Residue replacements in a minibinder against an AcrR family regulator

The target was an AcrR family transcriptional regulator from Breznakia.

Target sequence: MNERQKQKIETRNKIVENAFLLYAKDGFQVPTSNIAKASNVSHGTIFSHFSTKDDLLIFVIGEFGEKLTNRLHEISISSMSLKTALSTHVDIIEEYEDFYIQFIREKHNLPDMAKMEFISIQSAASHHLEAIFQKDSTIDISLPMIFNTWVGLLHYYLLNKDFFSPNSSVLKKYKNELVDTFMKMIYK

Starting binder: MKYEKLKKKFKKFEKENRKYLDKFGSFDGFFPDGTPDKEAFKPLQEEQKELIKEFRDYIKEKDEER

Predicted starting complex, target first:
């Protein structure tokens, strides 16, 4: 790889990283001019890498979706208890907390290819947790209801972060209480 | 050419799956009847994953050619 190719790749990576940070902070309607400014590049440089605003958004969400899905695959490691799996799910989402909040807040307005990334993330999470739930015959609650209750609980706290934890991670602050409360609710 | 062919694939996928995307594109949870997981979702998910990978590879490959 020659020096010019290396510089192009580094510039694209910088644009993607700053886009990710600005999307997490300000949402997916952030102008590409703001991303260019944050990246110390011209607006034209962004368009040399990404033909449209939606192309940049789809690329960033695709990178995020792959990373998150790969992390969620860790829950499929055999012998993980339900409590550990739920805690791991929280830790994984926490790593991307602000971006994930914008993702669940704005999913209705995303380009269609990006909407599918959200569905894939939820499907990966449900698939891995389902394997653990299926092993526990003492749980007398349907799998859709268990997962929907858990996701609903997580998303309620995420969407109300400004109330629950305005200056720090809401998932970090509430992880243990969320997991412990949910475990008490589904076990006697 | 390569970009335009890829964008046509995106539009074809979106058109062919419009009803599913409109109904389930914003759903946060596990599907109540399991229908997308068992009948439609896995092939749809696999196709979308291939298209997204093709798109991301195109963007990366374009930078390596210049």
């Amino acid at each position: 790889m020659n020096e010019r190719q290396k510089q192009k790749i580094e510039t694209r990576n910088k644009i993607v990283e700053n886009a990710f940070l600005l999307y997490a902070k300000d949402g997916f309607q952030v102008p590409t001019s703001n991303i260019a400014k944050a990246s110390n590049v011209s607006h034209g440089t962004i368009f040399s890498h990404f033909s449209t605003k939606d192309d940049l958004l789809i690329f960033v969400i695709g990178e995020f979706g792959e990373k998150l899905t790969n992390r969620l695959h860790e829950i499929s490691i055999s012998s993980m208890s339900l409590k550990t799996a739920l805690s791991t799910h929280v830790d994984i989402i926490e790593e991307y907390e602000d971006f994930y909040i914008q993702f669940i807040r704005e999913k209705h307005n995303l380009p269609d290819m990006a909407k599918m990334e959200f569905i894939s993330i939820q499907s990966a999470a449900s698939h891995h947790l389902e394997a653990i739930f299926q092993k526990d015959s003492t749980i007398d609650i349907s799998l859709p209801m268990i997962f929907n209750t858990w996701v609903g609980l997580l998303h309620y706290y995420l969407l109300n972060k400004d109330f629950f934890s305005p200056n720090s991670s809401v998932l970090k602050k509430y992880k243990n209480e969320l997991v412990d409360t949910f475990m008490k609710m589904i076990y006697k | 050419m390569k970009y335009e062919k890829l964008k046509k694939k995106f539009k074809k996928f979106e058109k062919e799956n419009r009803k599913y995307l409109d109904k389930f594109g914003s759903f946060d949870g596990f599907f109540p009847d399991g229908t997308p997981d068992k009948e439609a979702f896995k092939p749809l998910q696999e196709e979308q994953k291939e298209l997204i990978k093709e798109f991301r590879d195109y963007i990366k490959e374009k930078d390596e050619e210049r």

All structures and effects on binding are estimates from structure prediction, not measurements.

The first candidate carried Phe30→Trp, Gln48→Ile, Arg56→Asn and Glu64→His. In the starting binder, loop residue Phe30 packed against target Ser126 and Phe147. On its second helix, Gln48 hydrogen-bonded to target Met113 and Glu117, Arg56 paired with target Glu63 and Glu66, and the Glu64 backbone bonded to target Gln5. Predicted binding was weaker than that of the starting design, which remained the parent. Trp30 and His64 preserved the old contacts, but Ile48 and Asn56 lost the hydrogen bonds and salt bridges, the likely cost.

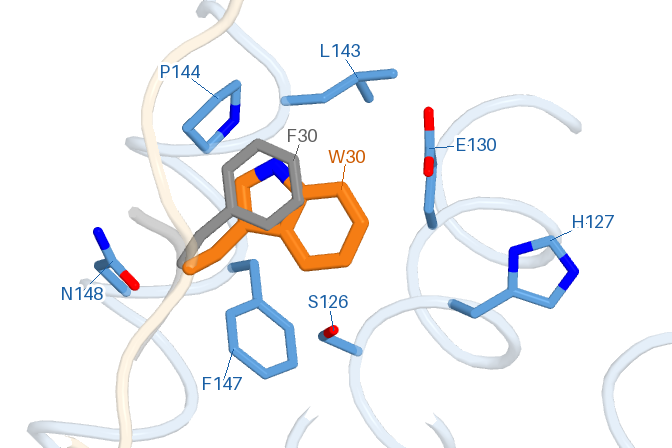
Phe30→Trp near target Ser126, Phe147 and Asn148, with the old side chain gray, the new one orange and target residues blue. Each close-up shows one of several predicted models, with close polar atoms joined by dashes; the text counts only contacts that most of the models share.

The second candidate combined Tyr3→Thr, Phe30→Gln, Ile52→Leu and Lys60→Phe. Tyr3 had contacted target Ser51 and Asp55, Phe30 target Phe147, and Ile52 target Met113, while Lys60 paired with target Glu63. The prediction was a large regression from the parent. No reliable pose emerged, leaving the cause unresolved.

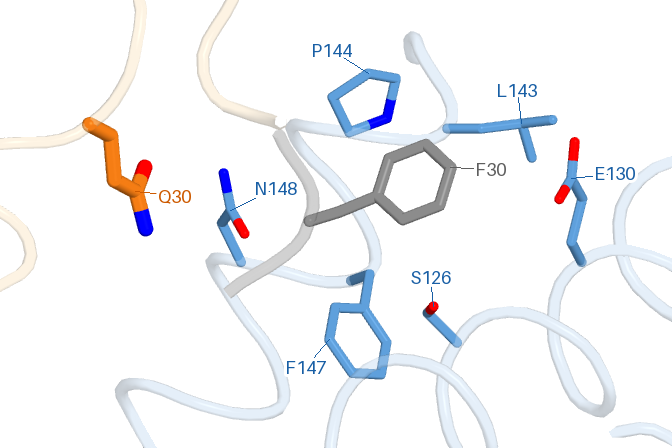
Phe30→Gln, overlaid on the parent's pose, near target Ser126 and Phe147.

Phe10→Arg and Asp63→Asn came next. Phe10, on the first helix, had rested on target Met113, and Asp63 had formed a salt bridge with target Arg12 and a hydrogen bond with target His49. The modelled binder held the target far less firmly. Neutral Asn63 retained the hydrogen bond but not the salt bridge. Arg10 paired with target Asp55, but binder Lys7 lost that partner, so the new pairing probably added little.

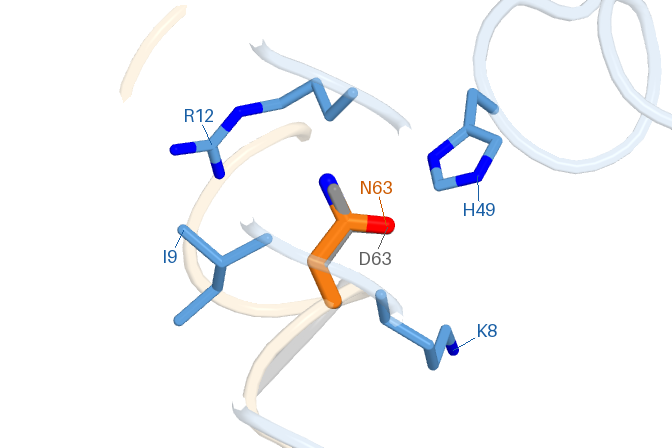
Asp63→Asn near target Lys8, Arg12 and His49.

The fourth candidate carried Phe41→Tyr and Glu64→Ala. Phe41, on the second helix, had packed against target Ile119, and the Glu64 backbone had bonded to target Gln5. Predicted binding fell sharply. The pose shifted, Tyr41 only grazed Ile119, Ala64 made no lasting contact, and binder Tyr3 and Lys7 lost contacts with target Asp55. An added hydroxyl may suit the hydrophobic Ile119 surface poorly, although neither replacement was tested alone.

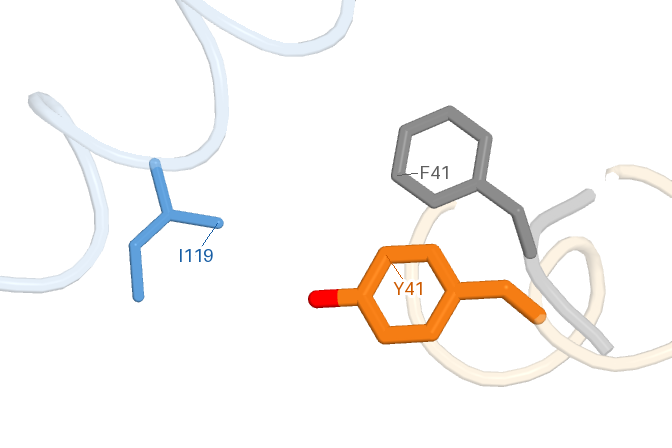
Phe41→Tyr beside target Ile119, with the parent overlaid on the new pose.

In the fifth, Ile59→Ser accompanied Lys62→Gln. Ile59 had packed against target Phe50 and Phe59, and Lys62 had hydrogen-bonded to the backbone of target Ser48 and His49. Relative to the parent, the binder was severely impaired in predicted binding. It could not be placed reliably, but a small, polar serine is plausibly a poor partner for aromatic rings.

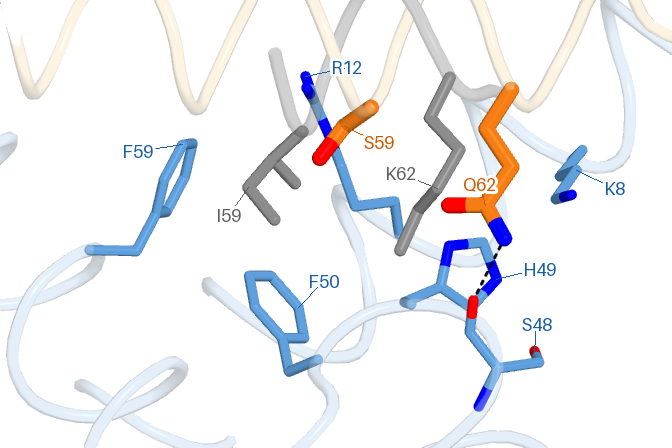
Ile59→Ser and Lys62→Gln near target Ser48, His49, Phe50 and Phe59.

The sixth candidate combined Leu21→Ile, Phe30→Gly, Lys49→Gln and Arg66→Glu. Leu21 had touched target Asp112 and Met116, Phe30 lay against target Ser126 and Phe147, Lys49 had no consistent partner, and terminal Arg66 sat near target Lys8. The binder's predicted hold was stronger, and this candidate became the parent. Gln49 hydrogen-bonded to target Glu117 and Ser120, and Glu66 removed the pairing of positive charges at Lys8. Either may have helped. Ile21 stayed on Asp112, and Gly30 kept a backbone bond to target Asn148, suggesting that the ring was dispensable.

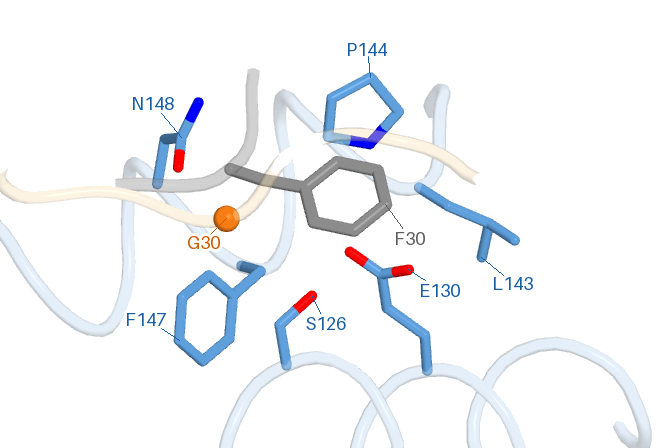
Phe30→Gly near target Ser126, Phe147 and Asn148.

Asp33→His and Gln45→Val followed. Loop residue Asp33 had lacked a regular contact, and Gln45 had only brushed target Ser120 and its neighbours. Predicted binding was on par with that of the parent, which was retained. His33 hydrogen-bonded to target Glu130 and Val45 packed against Ser120, but the loop lost backbone bonds to target Gln122 and Asn148, perhaps cancelling the gains.

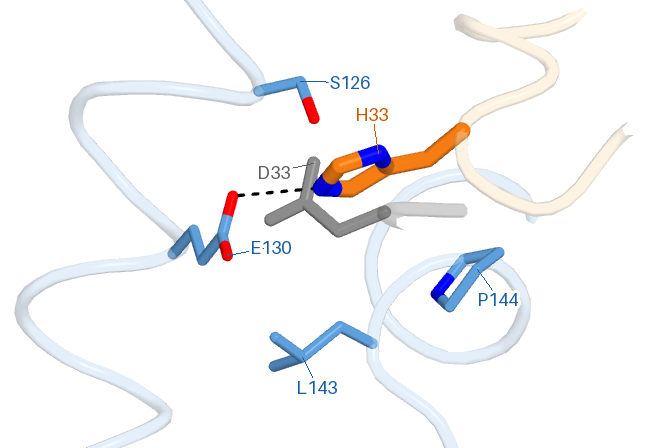
Asp33→His near target Glu130 and Pro144, with the parent overlaid on the new pose.

The eighth candidate carried Asp28→Pro and Asp63→Tyr. Loop residue Asp28 had formed a salt bridge with target Lys107, and Asp63 another with target Arg12. The computed result was a steep regression. The binder adopted a different pose, with Pro28 making a backbone bond to target Ser123 and Tyr63 packing against target Phe59. Both salt bridges disappeared, and bulky tyrosine may have fitted the original site poorly.

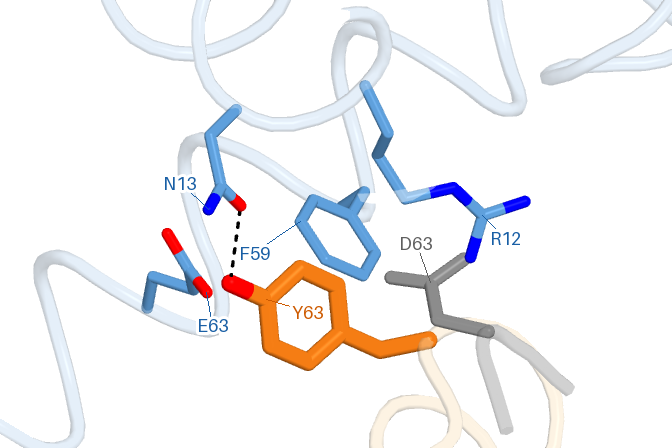
Asp63→Tyr near target Arg12 and Phe59, with the parent overlaid on the new pose.

The ninth joined Asp28→Pro and Asp63→Tyr with Arg56→Lys and Glu65→Leu. Besides the aspartate salt bridges, the parent had Arg56 paired with target Glu63 and Glu66, and Glu65 grazing target Gln5. The binder was predicted to hold the target much less firmly. No dependable pose was found, and the shared replacements could have sufficed to cause the decline.

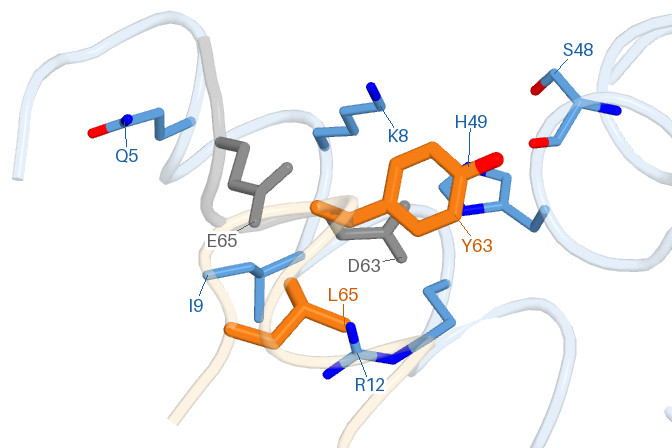
Asp63→Tyr and Glu65→Leu, overlaid on the parent's pose, near target Gln5, Arg12 and His49.

The tenth combined Gly29→Asn, Pro32→Leu, Phe41→His and Gln45→Asp. Gly29 had lightly touched target Asn148, Pro32 lay on target Pro144, Phe41 packed against target Met116 and Ile119, and Gln45 brushed target Ser120. Expected binding went down. Asp45 bonded to Ser120, but Asn29 made little contact, Leu32 had no stable partner, and His41 packed against target Ser123 instead. Lost hydrophobic packing probably contributed, as did the loop's lost bonds to target Lys107, Gln122 and Asn148.

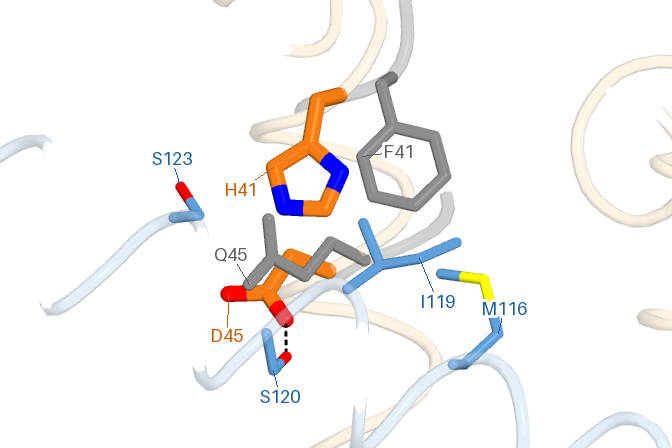
Phe41→His and Gln45→Asp near target Met116, Ile119, Ser120 and Ser123.

The next candidate carried Gln45→Asn, Asp63→Ser, Glu64→Arg and Glu66→Asn. Gln45 had lain near target Ser120, Asp63 paired with target Arg12, Glu64 contacted target Gln5 and Ile9, and Glu66 grazed target Arg4. Predicted binding was greatly impaired. The pose was too uncertain to interpret, but stripping acidic groups from a segment facing basic target residues was probably unfavorable.

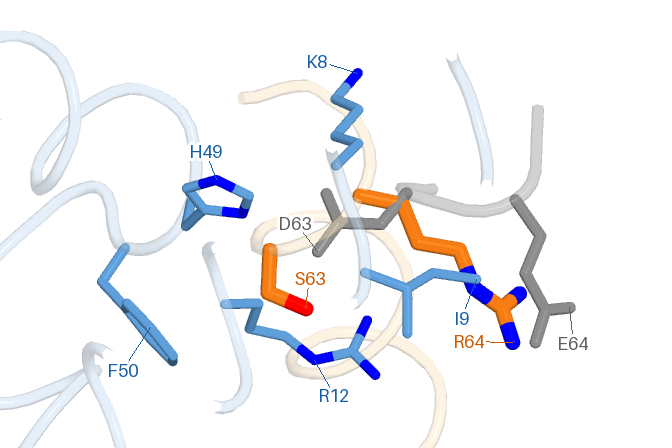
Asp63→Ser and Glu64→Arg, overlaid on the parent's pose, near target Lys8, Ile9 and Arg12.

Lys60→Arg was then paired with Glu64→Leu. Lys60 had packed against target Arg12 and Phe59 and formed a salt bridge with target Glu63, while Glu64 touched target Gln5 and Ile9. The modelled hold was essentially unchanged, and the parent stood. Arg60 preserved the packing and salt bridge, and Leu64 kept the bond to Gln5, which, being made by the backbone, apparently did not require glutamate.

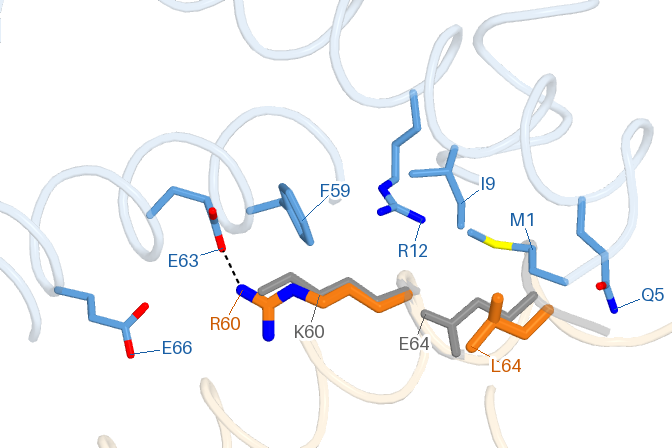
Lys60→Arg and Glu64→Leu near target Gln5, Arg12, Phe59 and Glu63.

The thirteenth candidate carried Phe41→Trp and Glu64→Asn. Phe41 had covered target Met116 and Ile119, and Glu64 had bonded to target Gln5. Computed binding was comparable to the parent's, and neither replacement was kept. Trp41 remained on Ile119, binder Ile21 picked up Met116, and Asn64 retained the backbone bond. A large, mostly nonpolar ring seemed acceptable at position 41.

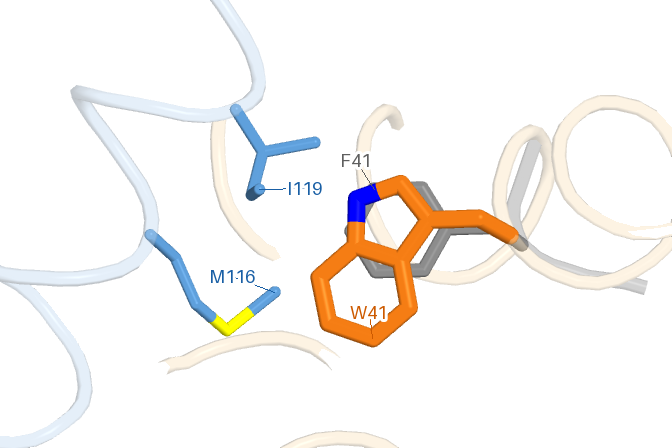
Phe41→Trp beside target Met116 and Ile119.

The fourteenth combined Gly25→Leu and Asp28→Pro. Gly25, late in the first helix, had scarcely touched target Lys115, while Asp28 engaged target Lys107 and Gln122. The prediction was an improvement, making this the new parent. Leu25 packed against target Lys107, His108, Lys115 and Phe118 and made a backbone bond to Lys107, while Pro28 settled against target Val151 and Gly152. This packing apparently outweighed the lost salt bridge. Proline's tolerance here pointed to Tyr63 as the likelier liability in the eighth and ninth candidates, although those also lacked Leu25.

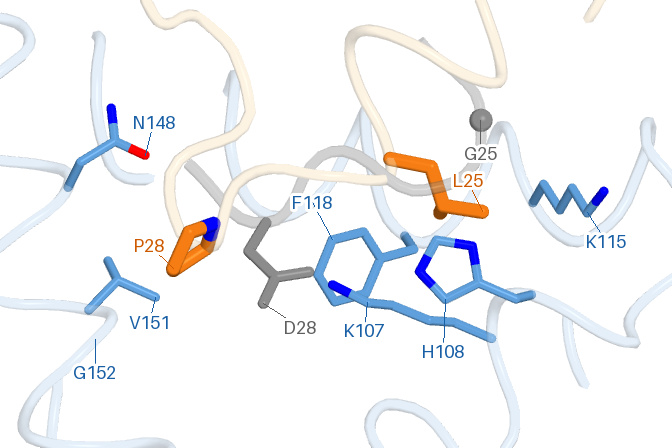
Gly25→Leu and Asp28→Pro near target Lys107, Phe118, Val151 and Gly152.

The fifteenth carried Gln45→Ser, Phe55→His, Lys60→Glu and Lys62→Ser. Gln45 had bonded to target Ser120, Phe55 packed against target Asp55, Ile58 and Phe59, Lys60 lay on target Arg12, and Lys62 bonded to the backbone of target Ser48 and His49. The modelled binder held the target far less firmly and had no credible pose. Weakened hydrophobic packing and lost hydrogen bonds were both possible causes.

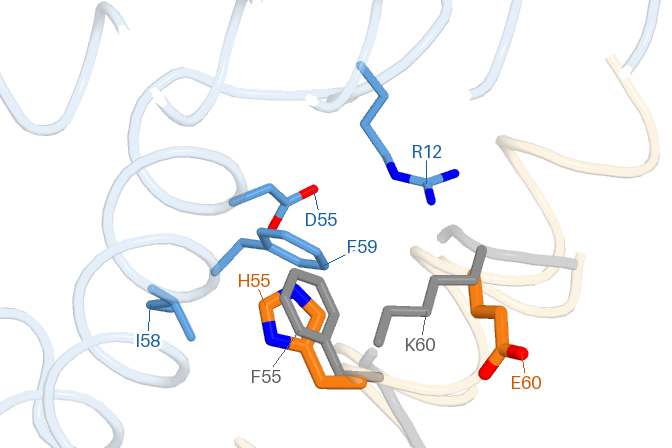
Phe55→His and Lys60→Glu, overlaid on the parent's pose, near target Arg12, Ile58 and Phe59.

The fourteenth candidate was the best overall, with a confidently modelled interface and far stronger predicted binding than the start. It retained Leu21→Ile, Gly25→Leu, Asp28→Pro, Phe30→Gly, Lys49→Gln and Arg66→Glu.

Final binder: MKYEKLKKKFKKFEKENRKYIDKFLSFPGGFPDGTPDKEAFKPLQEEQQELIKEFRDYIKEKDEEE

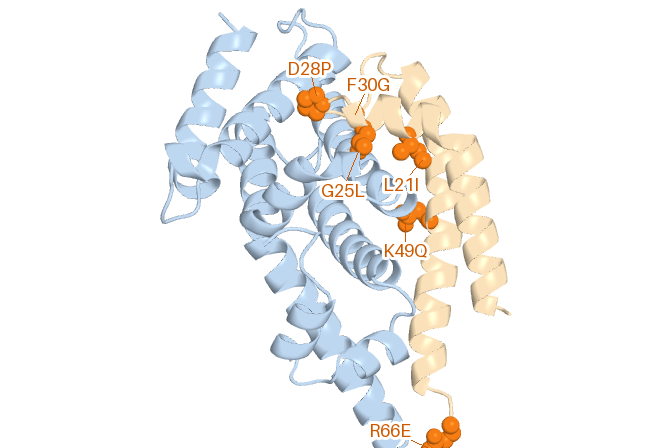
The final complex, with the target pale blue, the binder pale orange and side chains differing from the start as orange spheres.

Overall, the predictions favored nonpolar binder side chains at 10, 13, 21, 41, 51 and 52 over target Met113, Met116 and Ile119, at 55 and 59 against target Phe59 and its neighbours, and at 25 and 28 against target Phe118 and Val151. They also favored hydrogen bonding from binder Gln48 and Lys62, and complementary charges: binder Lys7, Arg18 and Arg56 opposite target Asp55, Asp112 and Glu66, and binder Asp63 and Glu66 opposite target Arg12 and Arg4. Binder positions 30 and 64 accepted some variation. Although replacements were always tested in groups, the predictions argued against losing Asp63, changing Lys62, or placing more polar side chains at 10, 41, 55 or 59.